Variants of a minibinder against TsaE

The target is the bacterial tRNA threonylcarbamoyladenosine biosynthesis protein TsaE.

Target sequence: MRTHTVISESTADTESWAGNLAGLLQPGDVLALDGDLGAGKTAFVAGVAKALGVKGQVASPTFTLLRDHEAGEKRIALYHFDAYRISGAEEWYELGFDEYLAEGGVAAIEWAERIAKTLPPETIWINLEWLDENRRRITISWSDDRPFHECFTN

Starting binder sequence: GLTIAEWKAKMRREVYPLIRDIPRYSRKHHPQYTVVLSYNPEAMEEALDIAVPADDPEFQALYDAYEAAVAELRAQR

A model of the two together, with the target as the first chain:
Amino acid sequence: MRTHTVISESTADTESWAGNLAGLLQPGDVLALDGDLGAGKTAFVAGVAKALGVKGQVASPTFTLLRDHEAGEKRIALYHFDAYRISGAEEWYELGFDEYLAEGGVAAIEWAERIAKTLPPETIWINLEWLDENRRRITISWSDDRPFHECFTN
Amino acid sequence: GLTIAEWKAKMRREVYPLIRDIPRYSRKHHPQYTVVLSYNPEAMEEALDIAVPADDPEFQALYDAYEAAVAELRAQR
Repeated sequence: MRTHTVISESTADTESWAGNLAGLLQPGDVLALDGDLGAGKTAFVAGVAKALGVKGQVASPTFTLLRDHEAGEKRIALYHFDAYRISGAEEWYELGFDEYLAEGGVAAIEWAERIAKTLPPETIWINLEWLDENRRRITISWSDDRPFHECFTN
Repeated sequence: GLTIAEWKAKMRREVYPLIRDIPRYSRKHHPQYTVVLSYNPEAMEEALDIAVPADDPEFQALYDAYEAAVAELRAQR
């Protein structure tokens, strides 16, 4: 398991950094996003969606559990989940979301800690920490065999 | 009326199996359409926002089963 930490200076910086990461994503990848309310999880997903060429609005509507975005120009679908209202792994399995992830898109799961036990071992973990009004600390954790270190080299 | 706990239990037993199949079917057969699932247990509300093409009677049957299950649960809450 490898980790890397960056400081984001703005919402736009968060989205740009997420877009760089998204350039290395492949069908079947799972992004697990953790962090308190307002820490930038949805902005991160918006950056991923933009990089994948997904059309339409990326928002965290109060009660959206799943938004399955059609594949854009990159032909990789984006499945945006928000697990805030899910009680845990049992409910996640009952909804068939584990099987849904096997369909070959990229999953971005907000509040993923609530269902962490259900996620594959190669899940890419993104922790966002609020530092102040503009700044976030973003920590990324991934499996050894992935090239995500390339997102951090200029 | 149902309590929130009773509603959630009925949702998990009677509606979740249908929710499980519909987004996967849509993704597989009609990948150009966006699927949105909303869930607000505090208000005993859920909604599946999806396009069901008129030329797919199998999908229509699956969606009709879901709508019937949800309508029954709404009548109880």

All structures and binding outcomes described here come from computation, and none has been measured.

1. Q: What happens when the starting binder changes arginine 12 to glycine, arginine 20 to valine and serine 38 to alanine? A: It is predicted to bind much more weakly, so the start remains the current lead. In the binder's first helix, Arg12 forms salt bridges with target Glu90 and Glu94, and Arg20 with target Glu99; Ser38, on its first strand, only grazes the target. The variant has no reliable placement. Lost charge pairing is a plausible cause, though the mutations are not separated.

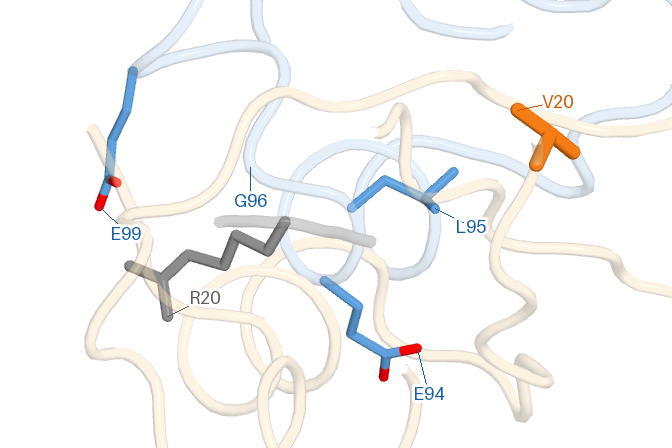
Arginine 20 to valine is overlaid on the earlier pose, with the old side chain gray, the new one orange, and target Glu94, Leu95, Gly96 and Glu99 blue. Only one of the repeated predictions is pictured each time, with dashes for its possible hydrogen bonds; some don't hold up in repeat predictions, and the text doesn't count them.

2. Q: How does the binder fare with glutamine 32 to arginine and valine 35 to asparagine? A: It comes out far behind in the prediction. Binder Gln32, in a loop, brushes target Glu70, while Val35 pairs its backbone with target Asp68. No dependable complex emerges for the variant, perhaps because asparagine suits a strand poorly.

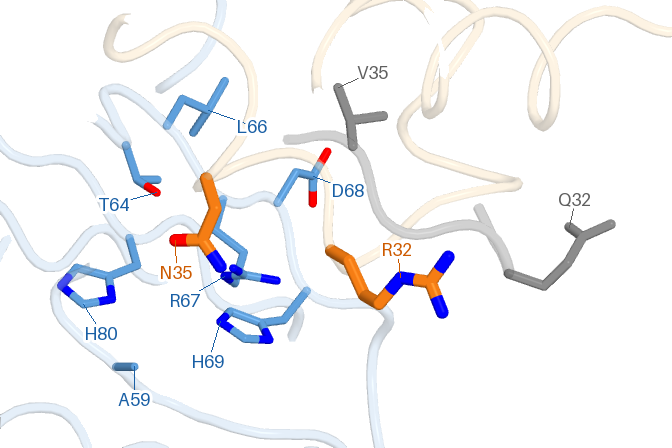
Valine 35 to asparagine and glutamine 32 to arginine are overlaid on the earlier pose, with target Leu66, Arg67 and Asp68.

3. Q: What about valine 36 to methionine, asparagine 40 to methionine and glutamate 42 to tryptophan? A: Together they are expected to hurt greatly. Binder Val36 rests against target Arg67, Asn40 against target Phe63, and Glu42 forms a salt bridge with target Arg85. Tryptophan cannot supply that charge, but the variant's position is too uncertain to assign blame.

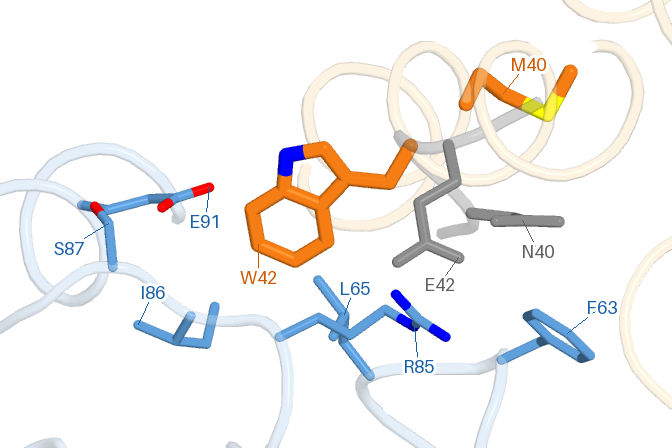
Glutamate 42 to tryptophan and asparagine 40 to methionine appear with target Phe63 and Arg85.

4. Q: What follows from threonine 34 to proline, tyrosine 39 to isoleucine and asparagine 40 to aspartate? A: Predicted binding is about unchanged, and the current lead stays. Binder Ile39 keeps the backbone bond to target Phe63 and the contact with target Leu65, but lacks the hydroxyl that bonds to target Glu91. Binder Asp40 still meets Phe63. Elsewhere, binder Leu37 reaches target Phe97 and binder Ser38 bonds to target Thr64, so gains and losses may cancel.

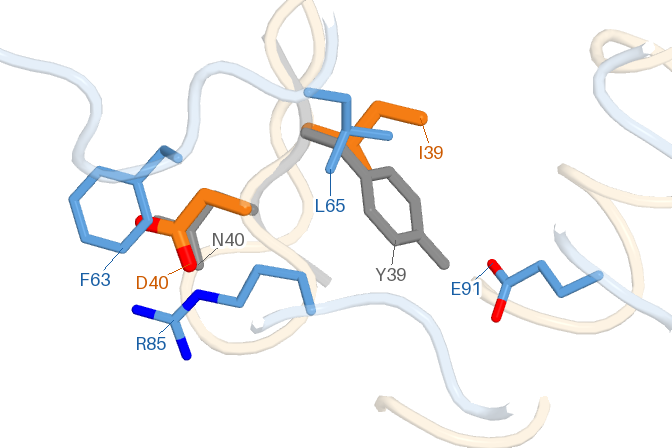
Tyrosine 39 to isoleucine and asparagine 40 to aspartate appear with target Phe63, Leu65 and Glu91.

5. Q: What does threonine 34 to proline do alone? A: This variant is predicted to bind much more tightly and becomes the current lead. Either loop residue makes only glancing contact near target Asp68, but binder Leu37 now lies against target Phe97. Replacing threonine may let the adjoining strand settle into better hydrophobic contact.

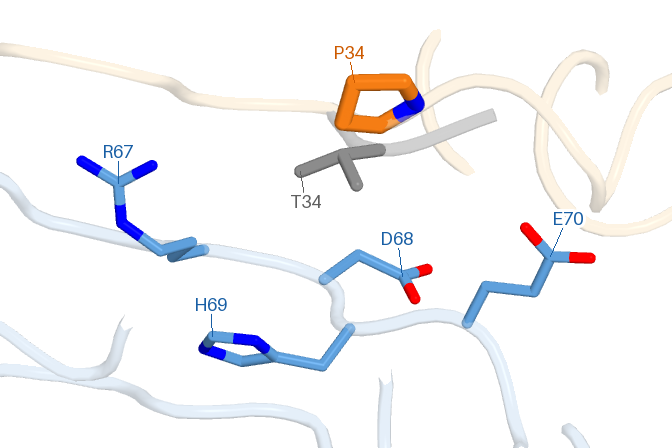
Threonine 34 to proline appears with target Arg67 through Glu70.

6. Q: With Pro34 in place, what comes of lysine 8 to glutamate and tyrosine 39 to isoleucine? A: The pair falls far behind in the prediction. Binder position 8, in the first helix, has no lasting target contact either way, and Ile39 keeps tyrosine's contacts with target Phe63 and Leu65. Binder Ser38 gains a hydrogen bond to target Thr64, while binder Arg24 leaves target Tyr100. These small changes do not clearly explain the drop.

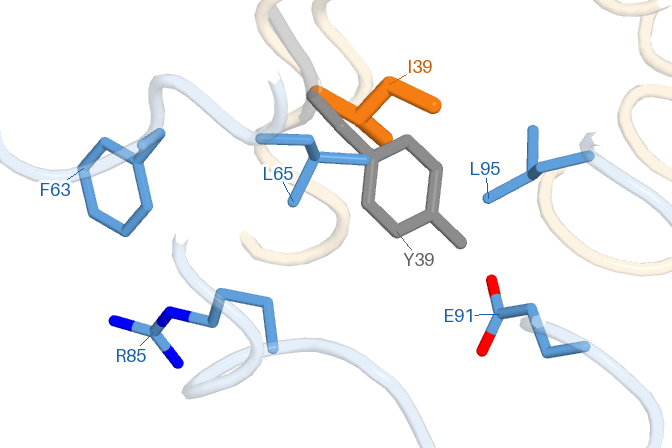
Tyrosine 39 to isoleucine appears with target Phe63, Leu65 and Leu95.

7. Q: How do arginine 12 to lysine, asparagine 40 to phenylalanine and glutamate 42 to phenylalanine perform? A: Much weaker binding is predicted, with no trustworthy bound arrangement. Lysine retains the charge that binder Arg12 offers target Glu94, but has less reach. The phenylalanines add bulk by target Phe63 and remove the partner of target Arg85. Any of these could matter.

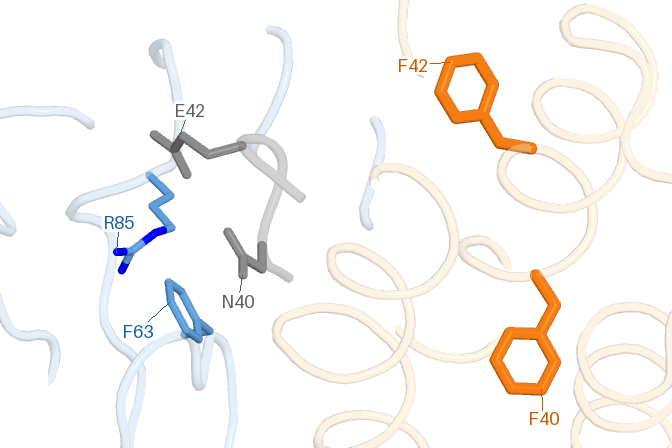
Glutamate 42 to phenylalanine and asparagine 40 to phenylalanine are overlaid on the earlier pose, with target Phe63 and Arg85.

8. Q: What is the effect of glutamine 32 to lysine, tyrosine 39 to asparagine and asparagine 40 to tyrosine? A: The set is expected to hurt badly, and the variant cannot be placed with confidence. In the current lead, binder Tyr39 covers target Leu65 and binder Asn40 meets target Phe63. A small polar residue at 39 probably suits the leucine poorly, though this trial does not isolate it.

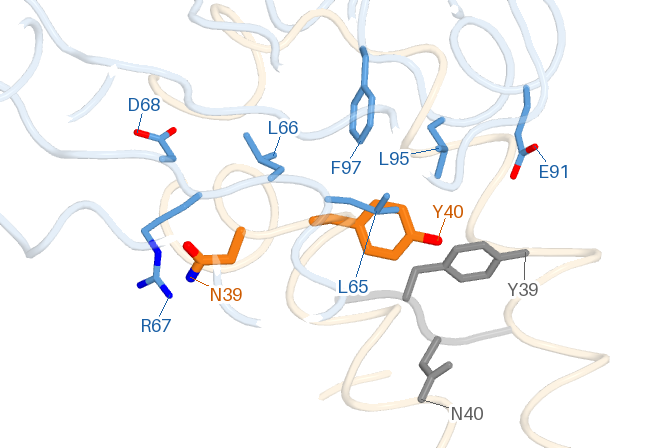
Tyrosine 39 to asparagine and asparagine 40 to tyrosine are overlaid on the earlier pose, with target Leu65, Glu91 and Phe97.

9. Q: What does tyrosine 39 to isoleucine do by itself? A: The binder is predicted to bind much more weakly. Contacts with target Phe63 and Leu65 survive, but the binder shifts: its Arg27 gains a salt bridge with target Glu103, and its Arg24 loses target Tyr100. The smaller side chain may change how the helix is seated.

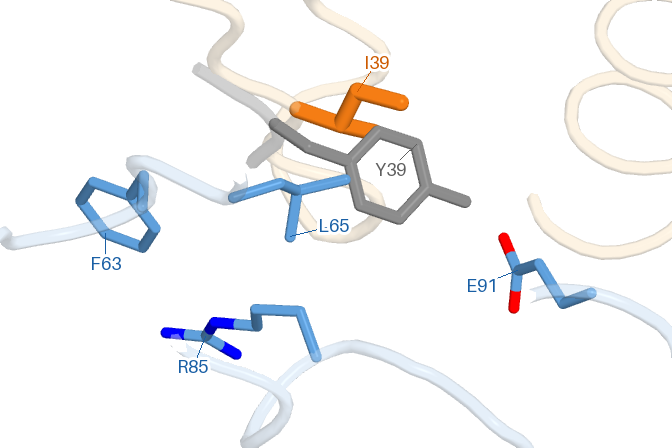
Tyrosine 39 to isoleucine appears with target Phe63, Leu65 and Glu91.

10. Q: What if tyrosine 39 to isoleucine comes with valine 35 to threonine and glutamate 46 to valine? A: The combination comes out ahead in the prediction and becomes the current lead. Binder Thr35 and Ile39 preserve the backbone pairing, and position 46, on the second strand, still has no stable target contact. Binder Arg27 gains salt bridges with target Glu99 and Glu103 and a hydrogen bond to target Tyr100, while binder Pro23 and Arg24 lose packing in that area. Since Ile39 alone is unfavorable, Thr35, Val46 or both appear to compensate, possibly by supporting the strands.

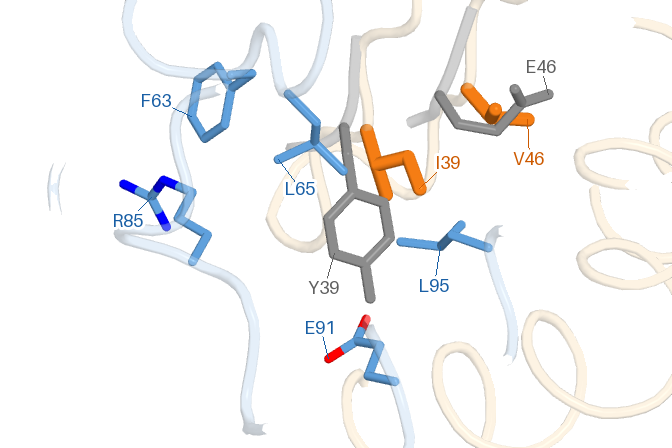
Tyrosine 39 to isoleucine and glutamate 46 to valine appear with target Phe63, Leu65 and Leu95.

11. Q: How does arginine 24 to asparagine compare? A: It is expected to hurt considerably. This helix position trades a salt bridge with target Glu99 for a hydrogen bond, and binder Arg27 loses its own bridge to that glutamate. The acidic patch seems to prefer a long, positive side chain.

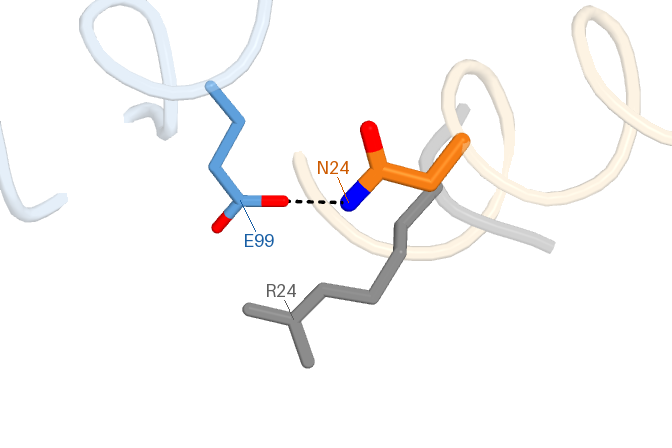
Arginine 24 to asparagine appears with target Glu99.

12. Q: What results from proline 34 to lysine, leucine 37 to tyrosine and asparagine 40 to arginine? A: The prediction puts this variant far behind, without a convincing complex. Binder Pro34 touches target Asp68, and binder Leu37 pairs with the target strand while fitting against target Leu65 and Phe97. Tyrosine may crowd that hydrophobic spot, or arginine may fit poorly beside target Phe63.

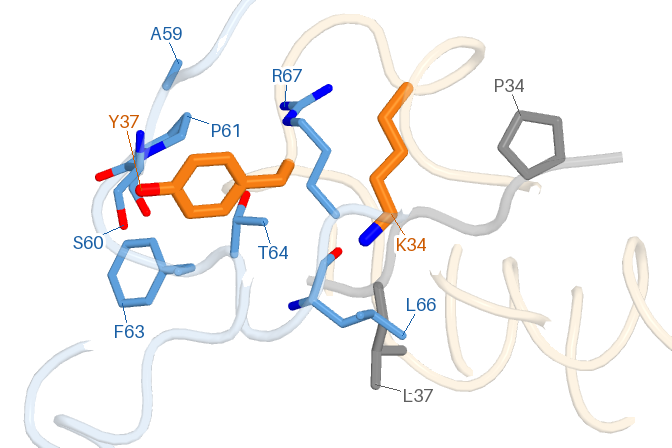
Leucine 37 to tyrosine and proline 34 to lysine are overlaid on the earlier pose, with target Phe63, Leu66 and Arg67.

13. Q: Where do arginine 20 to tyrosine and glutamate 42 to phenylalanine leave the design? A: It is predicted to bind far more weakly. Binder Tyr20 keeps contact with target Leu95 and Gly96 and adds a hydrogen bond to target Glu99. Binder Phe42 meets target Phe63 but gives up the salt bridge with target Arg85. The new contacts apparently do not repay the loss of charged side chains.

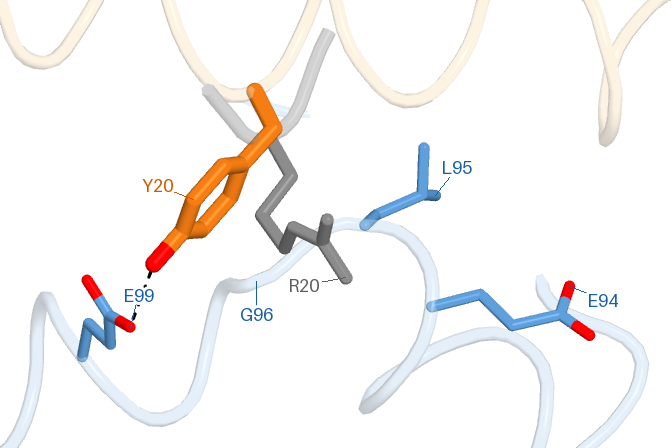
Arginine 20 to tyrosine appears with target Leu95, Gly96 and Glu99.

14. Q: What about proline 23 to lysine, threonine 35 to valine and aspartate 64 to arginine? A: These mutations are expected to hurt a great deal. Binder Lys23 reaches target Leu66, Phe97 and Tyr100 and bonds to the backbone of target Leu95, while binder Arg27 loses its hydrogen bond to Tyr100. Binder Val35 keeps its backbone pairing, and position 64, in the second helix, makes no steady contact. Placing a charge among hydrophobic residues may be costly, as may losing Thr35.

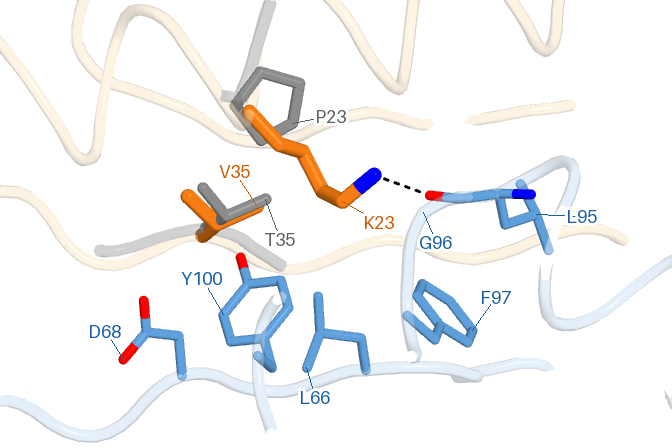
Proline 23 to lysine and threonine 35 to valine appear with target Leu66, Asp68, Phe97 and Tyr100.

15. Q: What does asparagine 40 to aspartate do alone? A: It comes out behind in the prediction. Contact with target Phe63 persists, but binder Arg27 loses its hold on target Glu99 and Tyr100 as binder Pro23 and Arg24 regain packing there. Extra negative charge may disfavor this acidic surface, although the local contact does not explain the distant changes.

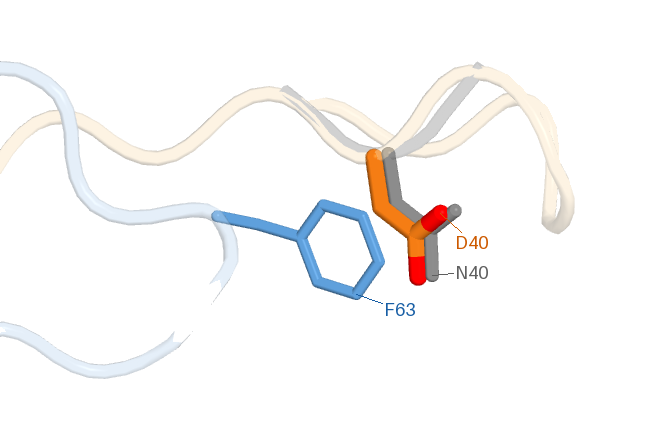
Asparagine 40 to aspartate appears with target Phe63.

16. Q: How do isoleucine 19 to leucine and proline 34 to lysine fare? A: The pair is expected to help, and both are kept. In the binder's helix, Leu19 sits against target Leu95, which isoleucine only skims. Binder Lys34 retains contact with target Asp68 and extends to target Glu70, acidic neighbors that plausibly suit its charge. Either mutation could account for the gain.

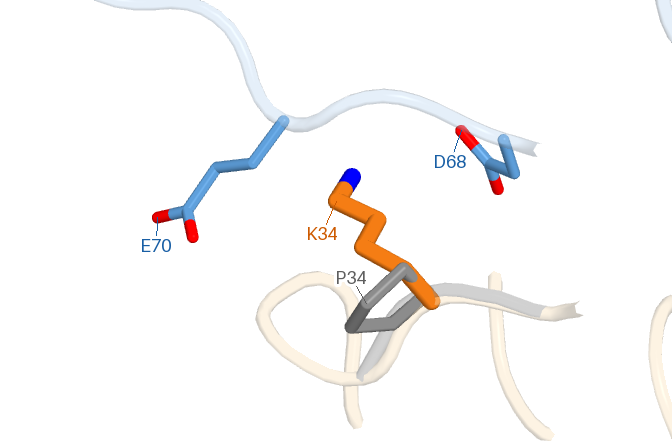
Proline 34 to lysine appears with target Asp68 and Glu70.

The best design is that of trial 16, predicted to bind much more tightly than the start, with a confidently modelled interface. It differs from the start in carrying Leu19, Lys34, Thr35, Ile39 and Val46.

Final binder sequence: GLTIAEWKAKMRREVYPLLRDIPRYSRKHHPQYKTVLSINPEAMEVALDIAVPADDPEFQALYDAYEAAVAELRAQR

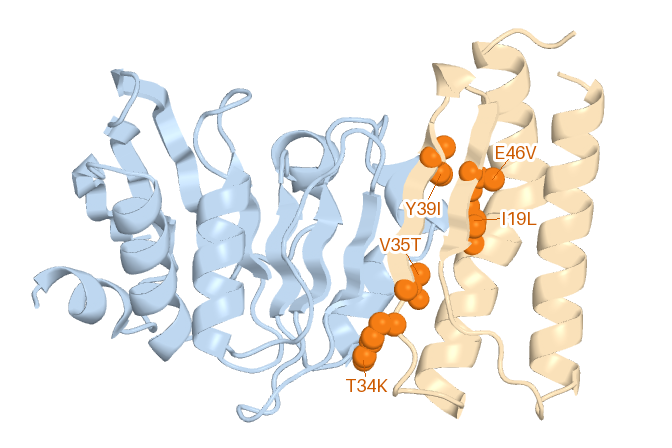
The final complex shows the target in pale blue and the binder in pale orange, with side chains that differ from the start as orange spheres.

The predictions favor a binder strand whose positions 35, 37 and 39 pair with the target backbone between Phe63 and Asp68. They favor strand-compatible threonine at 35, leucine at 37 against target Phe97, and a hydrophobic side chain at 39 against target Leu65. Isoleucine there comes out ahead only alongside Thr35 and Val46. Flanking the strand, they favor proline at 34, or lysine together with Leu19, and glutamate at 42 opposite target Arg85.

On the binder's helix, the favored pattern has arginines at 12, 24 and 27 facing target Glu94, Glu99 and Glu103. Binder Tyr16, Leu19 and Arg20 surround target Leu95, with Tyr16 also bonding to target Glu91. The predictions argue against asparagine at 24 and aspartate at 40. Less certainly, because the mutations come in groups, they also disfavor replacing Arg12 or Arg20, putting lysine at 23 or asparagine at 35 or 39, and adding bulk at 37, 40 or 42.